# Antibody Fv variants against a Burkholderiales fructosamine kinase family protein

Target, a fructosamine kinase family protein from Burkholderiales: MEHTADEHVKYKGYTIFPMPSLSAGELWFGGYEITKDGTPVCVRKNIFPGFFYSEAAWVDSIEHAKIEIDNLAM

Starting Fv, with heavy (HC) and light (LC) chains each numbered sequentially: VH: EVQLVQSGAEVKKPGSSVKVSCKASGGTFSNYDISWVRQAPGQGLEWMGGIIISSGITNYAQKFQGRVTITADESTSTAYMELSSLRSEDTAVYYCARRNIDTPDRKVSWGQGTLVTVSS VL: NFMLTQPHSVSESPGKTVTISCTRSSGDTRTLYAYWYQQRPGSAPTTVIYRNSNRASGVPDRFSGSIDSSSNSASLTISGLKTEDEADYYCQSINVRSDNWVFGGGTKLTVL

Here is the predicted structure of the unmutated complex.
């Protein structure tokens, strides 16, 4: 998955790339890619609910990604 | 470069309403939102609410719910904030802030501010 | 309840480094992010840092932003202080549950 020059978050040896997106000019929905040592692990898109601010969707994306990583790290 | 120009200072009596405008000019087309932020004399910044221009969807701080109305006219690139039932504690400078969301730098532009004075 | 706490004032000499903290109240374990704004007396705020560590266009390299998850805080660091840096600085985040902006109380930076 291609990334633009956006922020990333390190968590438990993984890297999270939040990718919230604006749906039809209305609300922001969460999304992310997770990599480990540069290797793709998963991509998630269109995570509900939608948010007024992209920053809220960005935070929600990271929260979902952390939950997914915690399940992997078990 | 987007420039935000706000309407001029106002003096209001308690119980009345004020409507402040924020006109955007310059810059390239992008999706954006407008927030309204006020600052009482000697105090910090306080967020009042915002609007997504393309959809007209609004979001208000609970403190102002029922007293604030934020609208926009996309054809004139102008957003409005109306505050009703004014009290002396509403005396403040009111700012608009626009965030471009289609550019990599996520630039936030601020209007020059509008002083609203509420006195009898 | 979501609050952002900043020191009321900080001071430091020209050429030195200052760090302004912004601590979120307890009870929210979600990732913290921050914008930082500079406001000179009589002027509108201007954006210094967006989304944690990204400098706004035209902001000098000596301004940097960071997040410390363990202390639930954001920081603005200004190195090589200049007298023109004397201003009020505000952090801002968004409460994800309410989808609302939250400002810190502001910090007055004095450069002596």
């Amino acid at each position: 998955m291609e990334h633009t020059a956006d922020e990333h978050v390190k968590y438990k040896g993984y890297t999270i790339f939040p990718m919230p997106s604006l749906s039809a000019g209305e609300l922001w929905f969460g999304g992310y890619e997770i990599t480990k040592d540069g290797t793709p692990v998963c991509v998630r898109k269109n995570i509900f609910p939608g948010f007024f601010y992209s920053e809220a969707a960005w935070v929600d994306s990271i929260e979902h990604a952390k939950i997914e990583i915690d399940n992997l790290a078990m | 470069e987007v420039q935000l120009v706000q309407s001029g200072a106002e003096v209001k009596k308690p119980g009345s309403s004020v409507k402040v405008s924020c006109k955007a000019s310059g810059g390239t087309f992008s999706n954006y939102d407008i927030s309204w932020v006020r600052q009482a004399p000697g105090q910090g910044l306080e967020w009042m609410g915002g609007i997504i221009i393309s959809s007209g969807i609004t979001n208000y701080a609970q403190k102002f719910q029922g007293r604030v109305t934020i609208t926009a006219d996309e054809s004139t690139s102008t957003a409005y904030m109306e505050l009703s039932s004014l009290r002396s504690e509403d005396t403040a400078v009111y700012y608009c802030a626009r965030r471009n969301i289609d550019t990599p730098d996520r630039k936030v532009s601020w209007g020059q501010g509008t002083l609203v004075t509420v006195s009898s | 309840n979501f609050m952002l706490t900043q020191p009321h004032s900080v001071s430091e000499s020209p050429g030195k480094t200052v760090t302004i903290s912004c601590t979120r109240s307890s009870g929210d374990t979600r990732t913290l992010y921050a914008y930082w704004y500079q406001q000179r007396p009589g002027s509108a705020p201007t954006t210094v840092i967006y989304r944690n560590s990204n400098r706004a266009s035209g902001v000098p390299d000596r301004f940097s932003g960071s997040i410390d998850s363990s202390s639930n805080s954001a920081s603005l660091t200004i190195s090589g202080l200049k007298t023109e840096d004397e201003a009020d600085y505000y952090c801002q985040s968004i409460n994800v549950r309410s989808d609302n902006w939250v400002f810190g109380g502001g910090t007055k930076l004095t450069v002596l």

Every structure and binding outcome described here was computationally predicted, not measured.

## 1. LC Y33L

LC Y33 in CDR-L1 lay against target E55 and W58. With leucine, predicted binding was much stronger, and this variant became the parent sequence. L33 kept both contacts and added target V59, while LC I94 reached target A56. A smaller aliphatic side chain probably fitted this helix better.

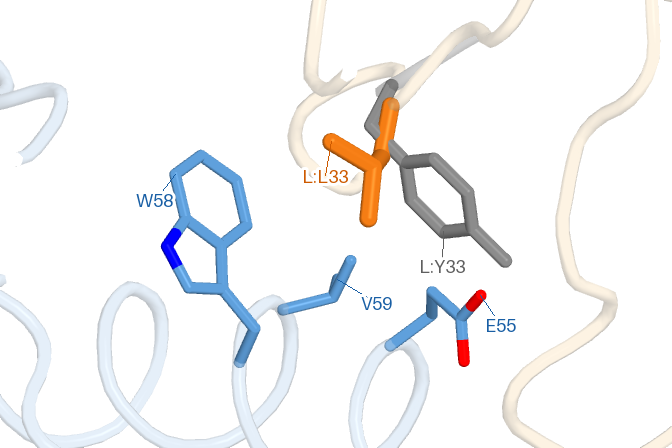
LC Y33L beside target E55, W58 and V59, with the old side chain gray, the new one orange and target residues blue. The close-ups each come from a single predicted structure, whose polar contacts are dashed; the text counts only contacts that most of the models share.

## 2. HC D102T

HC D102 in CDR-H3 had no stable target contact. Predicted binding was essentially unchanged, and the parent sequence was retained. Threonine also stayed unengaged, although a hydrogen bond to target S54 passed from HC R99 to HC R106.

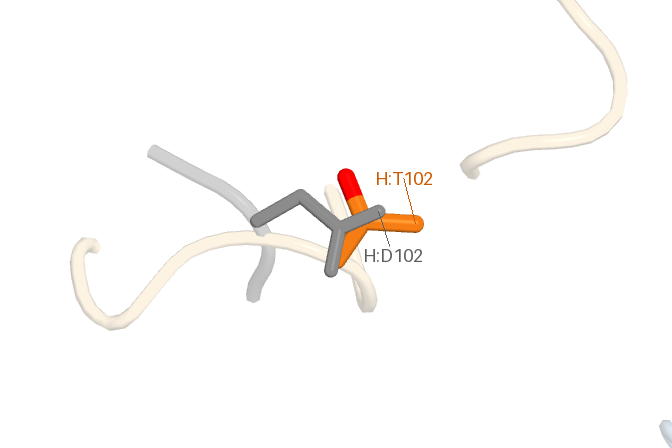
HC D102T, with no target residue near enough to show.

## 3. HC S54N, HC S55N, LC D99W

In CDR-H2, HC S54 hydrogen-bonded to the target G25 backbone, and HC S55 grazed target G25 and E26. LC D99 in CDR-L3 contacted target F51 and F52 and hydrogen-bonded to the F52 and Y53 backbone.

The predicted loss was large. The pose shifted, and W99 lay against target Y53 without those backbone bonds. Their removal was a plausible cause, though not isolated.

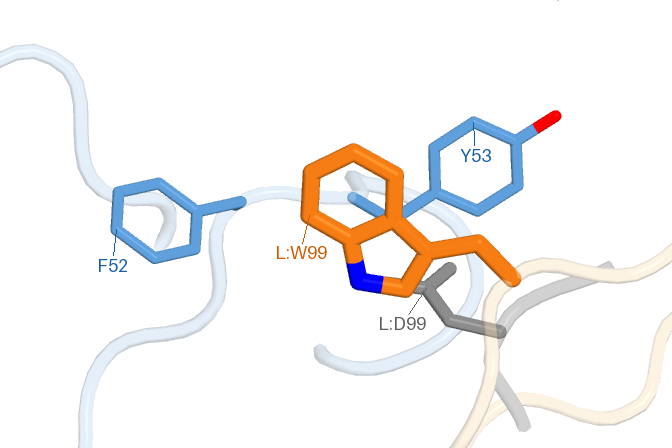
LC D99W near target F52 and Y53, with the old binder superimposed on the new pose.

## 4. HC T58I

HC T58 in CDR-H2 only brushed target F52. Isoleucine was far inferior by the score. It made no lasting contact, the binder moved, and HC S35 and W47 lost their hydrogen bonds to target Y53. Threonine may have helped indirectly by supporting the loop's shape.

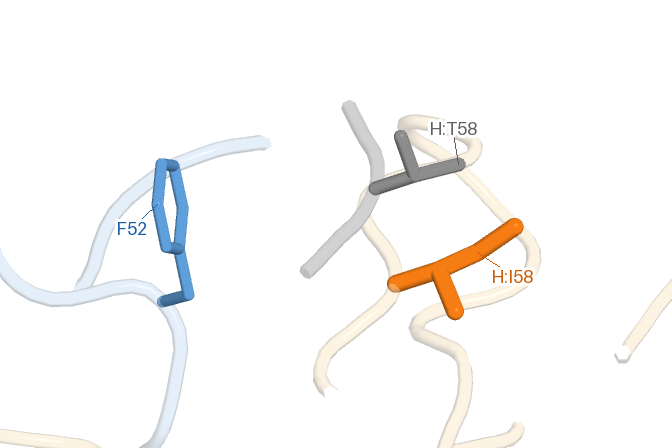
HC T58I beside target F52.

## 5. HC N59Y, HC R106K, LC Y35N

HC N59 in CDR-H2 touched target F52, LC Y35 in CDR-L1 touched target E55, and HC R106 in CDR-H3 had no regular partner. Predicted binding was far weaker, and no reliable pose emerged. Crowding at F52 or lost packing at E55 could have contributed.

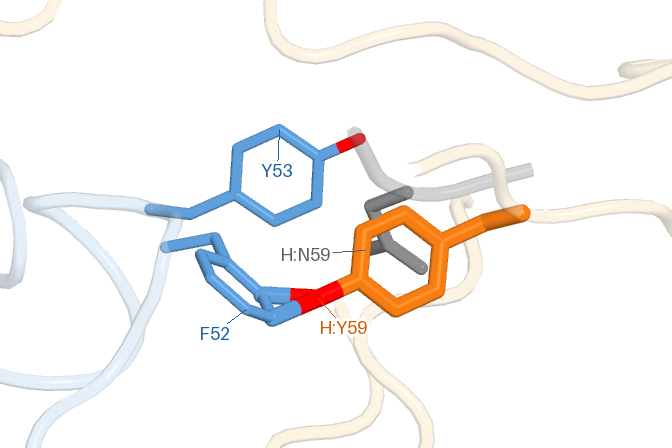
HC N59Y near target F52 and Y53.

## 6. HC S35Y, HC R106I, LC S53T

HC S35 in CDR-H1 hydrogen-bonded to target Y53, whereas HC R106 and LC S53 (CDR-L2) lacked stable contacts. A large predicted loss followed. HC Y35 met Y53 without the hydrogen bond, HC I106 grazed target E7, and LC T53 remained free. Tyrosine may have been too bulky here, though it was not tested alone.

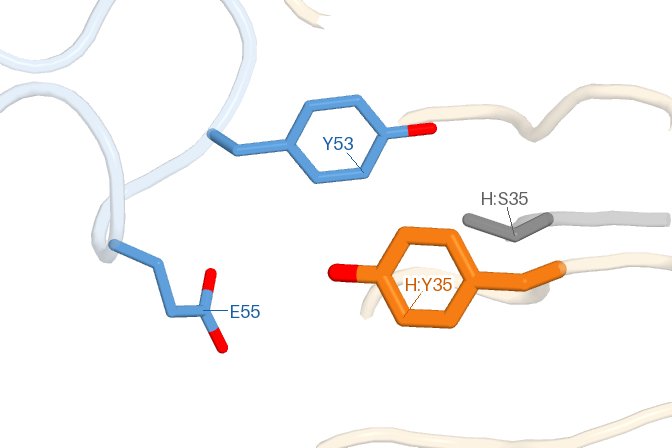
HC S35Y beside target Y53 and E55.

## 7. LC R51L

LC R51 in CDR-L2 lightly touched target E7 and W58. Leucine made predicted binding much weaker. It skimmed target D6 and E55, and hydrogen bonds from HC W47 to target Y53 and LC T31 to target E63 disappeared. Arginine, salt-bridged to E7 in the starting design, probably suited this acidic patch through its charge.

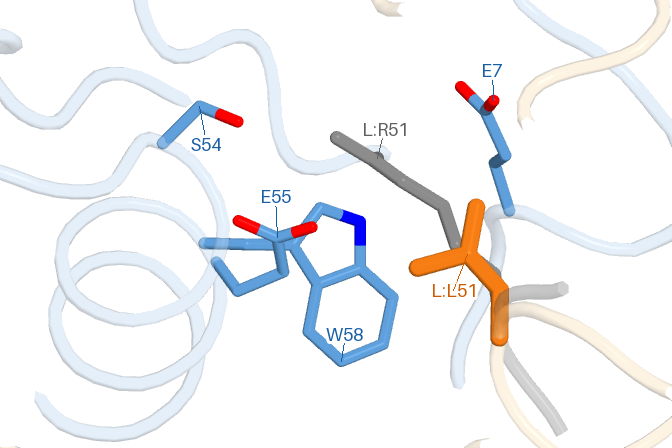
LC R51L among target E7, S54, E55 and W58.

## 8. HC D33G, HC S35D, LC N54I

In CDR-H1, HC D33 rested against target Y53 and HC S35 hydrogen-bonded to it. LC N54 in CDR-L2 had no consistent contact. The variant scored about level with the parent sequence and was not kept. G33 lost contact and I54 brushed target D6, but D35 preserved the bond to Y53, perhaps explaining the tolerance.

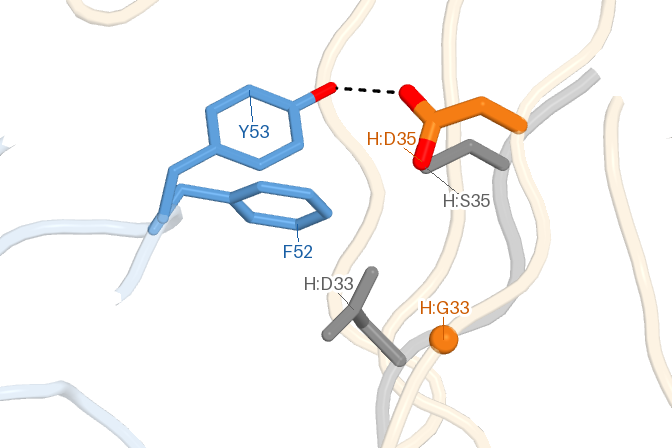
HC S35D and D33G near target F52 and Y53.

## 9. LC V96M

LC V96 in CDR-L3 sat against target F51 and V59. This replacement brought a large predicted loss. Methionine kept both contacts and added target A56, but HC W47 lost target Y53 and HC I57 lost target L27. The longer side chain may have disturbed the heavy chain's fit.

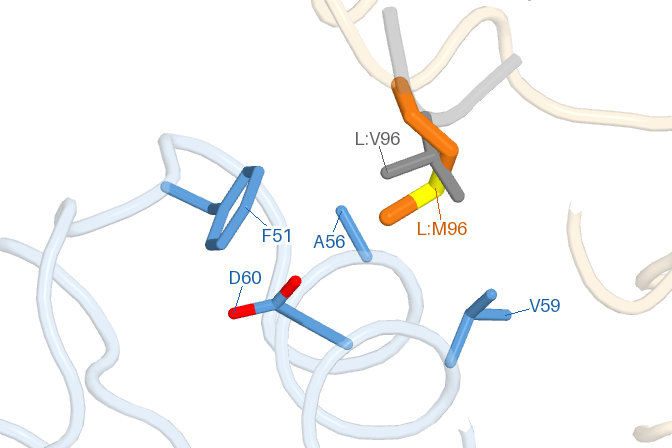
LC V96M beside target F51, A56, V59 and D60.

## 10. HC R106D, LC R51Y, LC D99P

HC R106 was unengaged, LC R51 grazed target E7 and W58, and LC D99 held the backbone of target F52 and Y53. By the score, the variant was far inferior, and it could not be placed reliably. Proline cannot reproduce aspartate's side-chain hydrogen bonds, and removing two arginines may also have hurt against this acidic target.

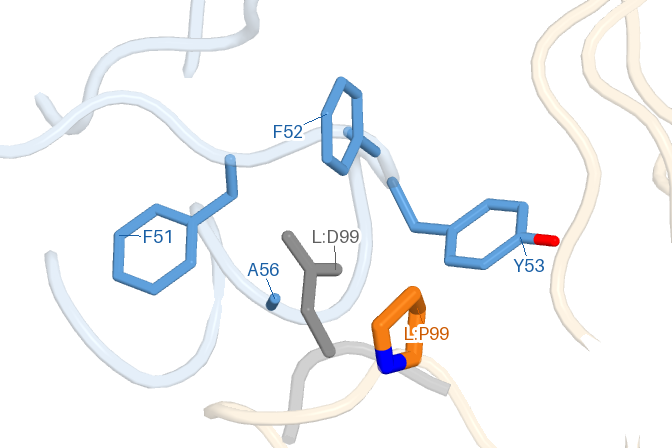
LC D99P near target F51, F52, Y53 and A56.

## 11. HC S54K, LC R30G, LC T31P

HC S54 bonded to the target G25 backbone. In CDR-L1, LC R30 contacted target V59 and E63, while LC T31 touched target I62 and bonded to E63 through its own backbone.

Predicted binding stayed about the same, so the parent sequence stood. K54 made no stable contact and G30 only grazed E63, but P31 lay against V59, I62 and E63, possibly compensating.

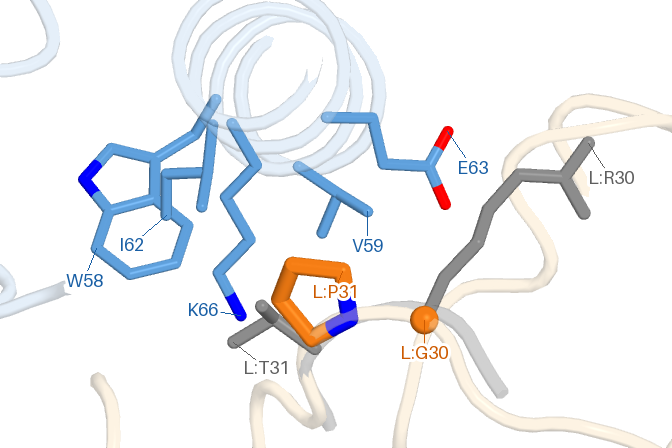
LC T31P and R30G near target V59, I62 and E63.

## 12. HC S54L, HC N59I, HC D102T

HC S54 bonded to target G25, HC N59 touched target F52, and HC D102 had no partner. The combination gave a predicted gain and became the parent sequence.

I59 kept the F52 contact, while L54 and T102 made no stable ones. HC I101 reached target L22, and HC R106 replaced HC R99 in bonding to target S54. D102T alone had been neutral, and the contacts did not reveal which replacement helped.

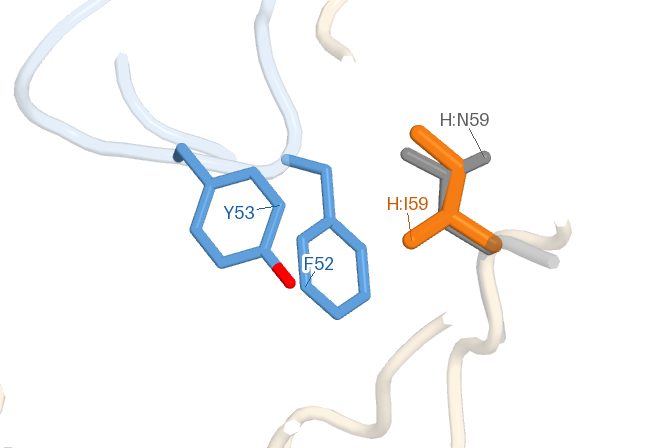
HC N59I beside target F52 and Y53.

## 13. HC S35Y, HC I52V, HC S55R

HC S35 hydrogen-bonded to target Y53, while CDR-H2 residues I52 and S55 touched target F52 and E26, respectively. Predicted binding was much weaker, with no dependable pose. S35Y had now appeared in two large losses, suggesting crowding near Y53, although the other replacements could have contributed.

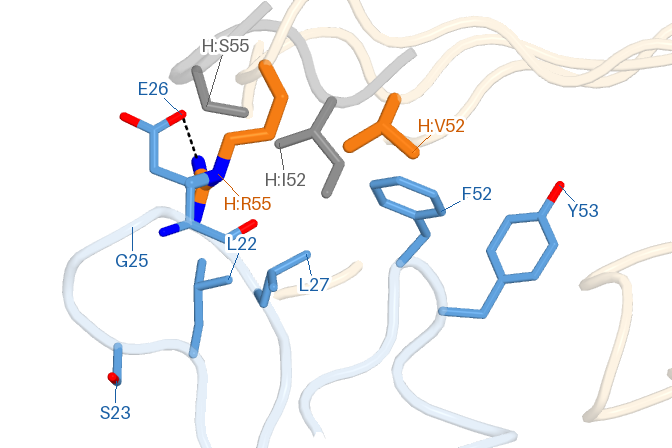
HC S55R and I52V near target E26, L27, F52 and Y53.

## 14. LC T31P

LC T31 contacted target W58 and I62. On its own, proline was inferior by the score. It retained both contacts, but LC L33 lost target V59, LC I94 lost target A56, and HC W47 lost its bond to target Y53. Proline may have constrained the loop in a way that the neighboring glycine relieved in variant 11.

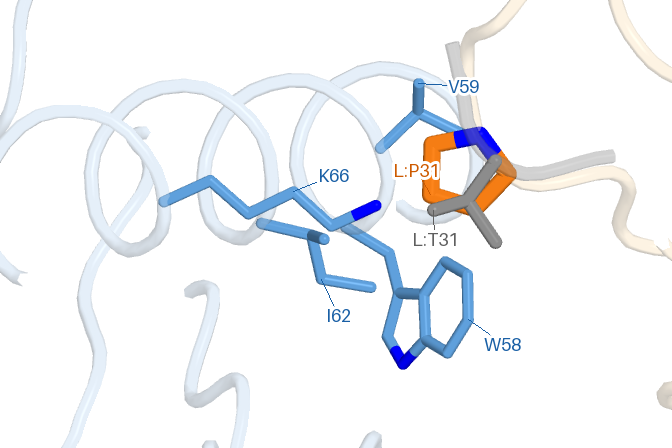
LC T31P beside target W58, V59, I62 and K66.

## 15. HC R99S, LC T31P, LC L33Y

HC R99 in CDR-H3 lay against target Y53 and formed a salt bridge with target E55. LC T31 touched target W58 and I62, and LC L33 touched target E55, W58 and V59.

The result was a large predicted loss and an uncertain pose. Both LC residues had been disfavored individually, and removing the salt bridge probably added to the cost.

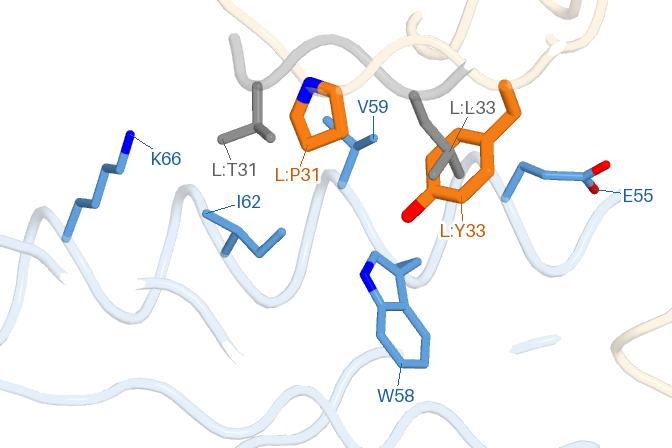
LC T31P and L33Y near target E55, W58, V59 and I62.

## 16. HC I59N, LC R30G, LC N95D

HC I59 touched target F52, LC R30 touched target V59, and LC N95 in CDR-L3 had no stable contact. The variant was superior by the score and became the parent sequence.

The restored N59 still met F52, G30 skimmed target V9, W58 and I62, and D95 stayed unengaged. Target K66 gained a salt bridge with LC D28 and a hydrogen bond with the LC T29 backbone, although HC I101 lost target W28. Glycine may have let CDR-L1 settle toward K66, but its effect was not isolated.

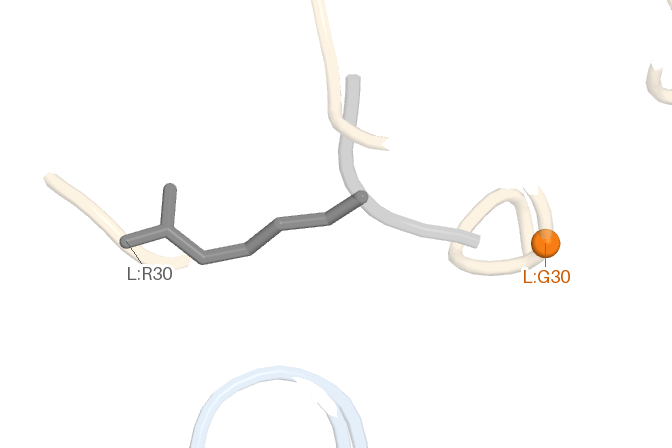
LC R30G, with the old binder superimposed on the new pose and no target residue near enough to show.

## Final design and what the predictions favored

Variant 16 was the best overall, with much stronger predicted binding than the start. It carried HC S54L and D102T, and LC R30G, Y33L and N95D.

Final sequence: VH: EVQLVQSGAEVKKPGSSVKVSCKASGGTFSNYDISWVRQAPGQGLEWMGGIIILSGITNYAQKFQGRVTITADESTSTAYMELSSLRSEDTAVYYCARRNITTPDRKVSWGQGTLVTVSS VL: NFMLTQPHSVSESPGKTVTISCTRSSGDTGTLLAYWYQQRPGSAPTTVIYRNSNRASGVPDRFSGSIDSSSNSASLTISGLKTEDEADYYCQSIDVRSDNWVFGGGTKLTVL

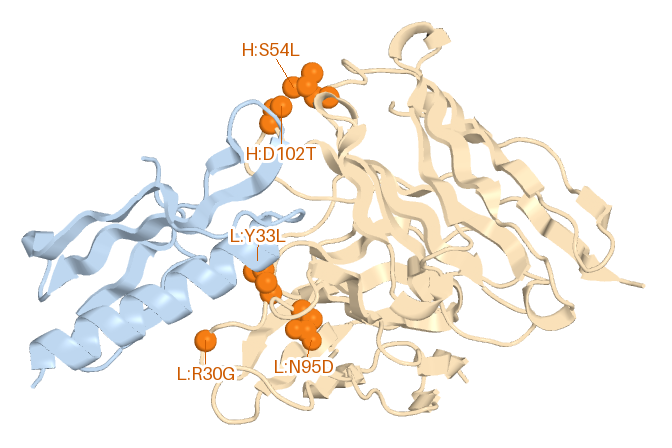
The final complex, with the target pale blue, the binder pale orange and side chains differing from the start as orange spheres.

The predictions favored surrounding the target's aromatic F51–Y53 loop. Y53 took a small hydrogen-bonding residue at HC 35 and tryptophans at HC 47 and LC 101. HC I52, I57 and N59 covered F52, while LC D99 held the loop's backbone.

Along the adjoining target helix, compact aliphatic residues were preferred: leucine over tyrosine at LC 33, and valine over methionine at LC 96. Complementary charges accompanied them, pairing HC R99, LC R51, LC R97 and LC D28 with target E55, E7, E63 and K66, respectively. LC Y35 also hydrogen-bonded to E55.

Single replacements further argued against isoleucine at HC 58, leucine at LC 51 and proline alone at LC 31. Tyrosine at HC 35 and replacing LC D99 also looked unfavorable, though they were tested only in combinations.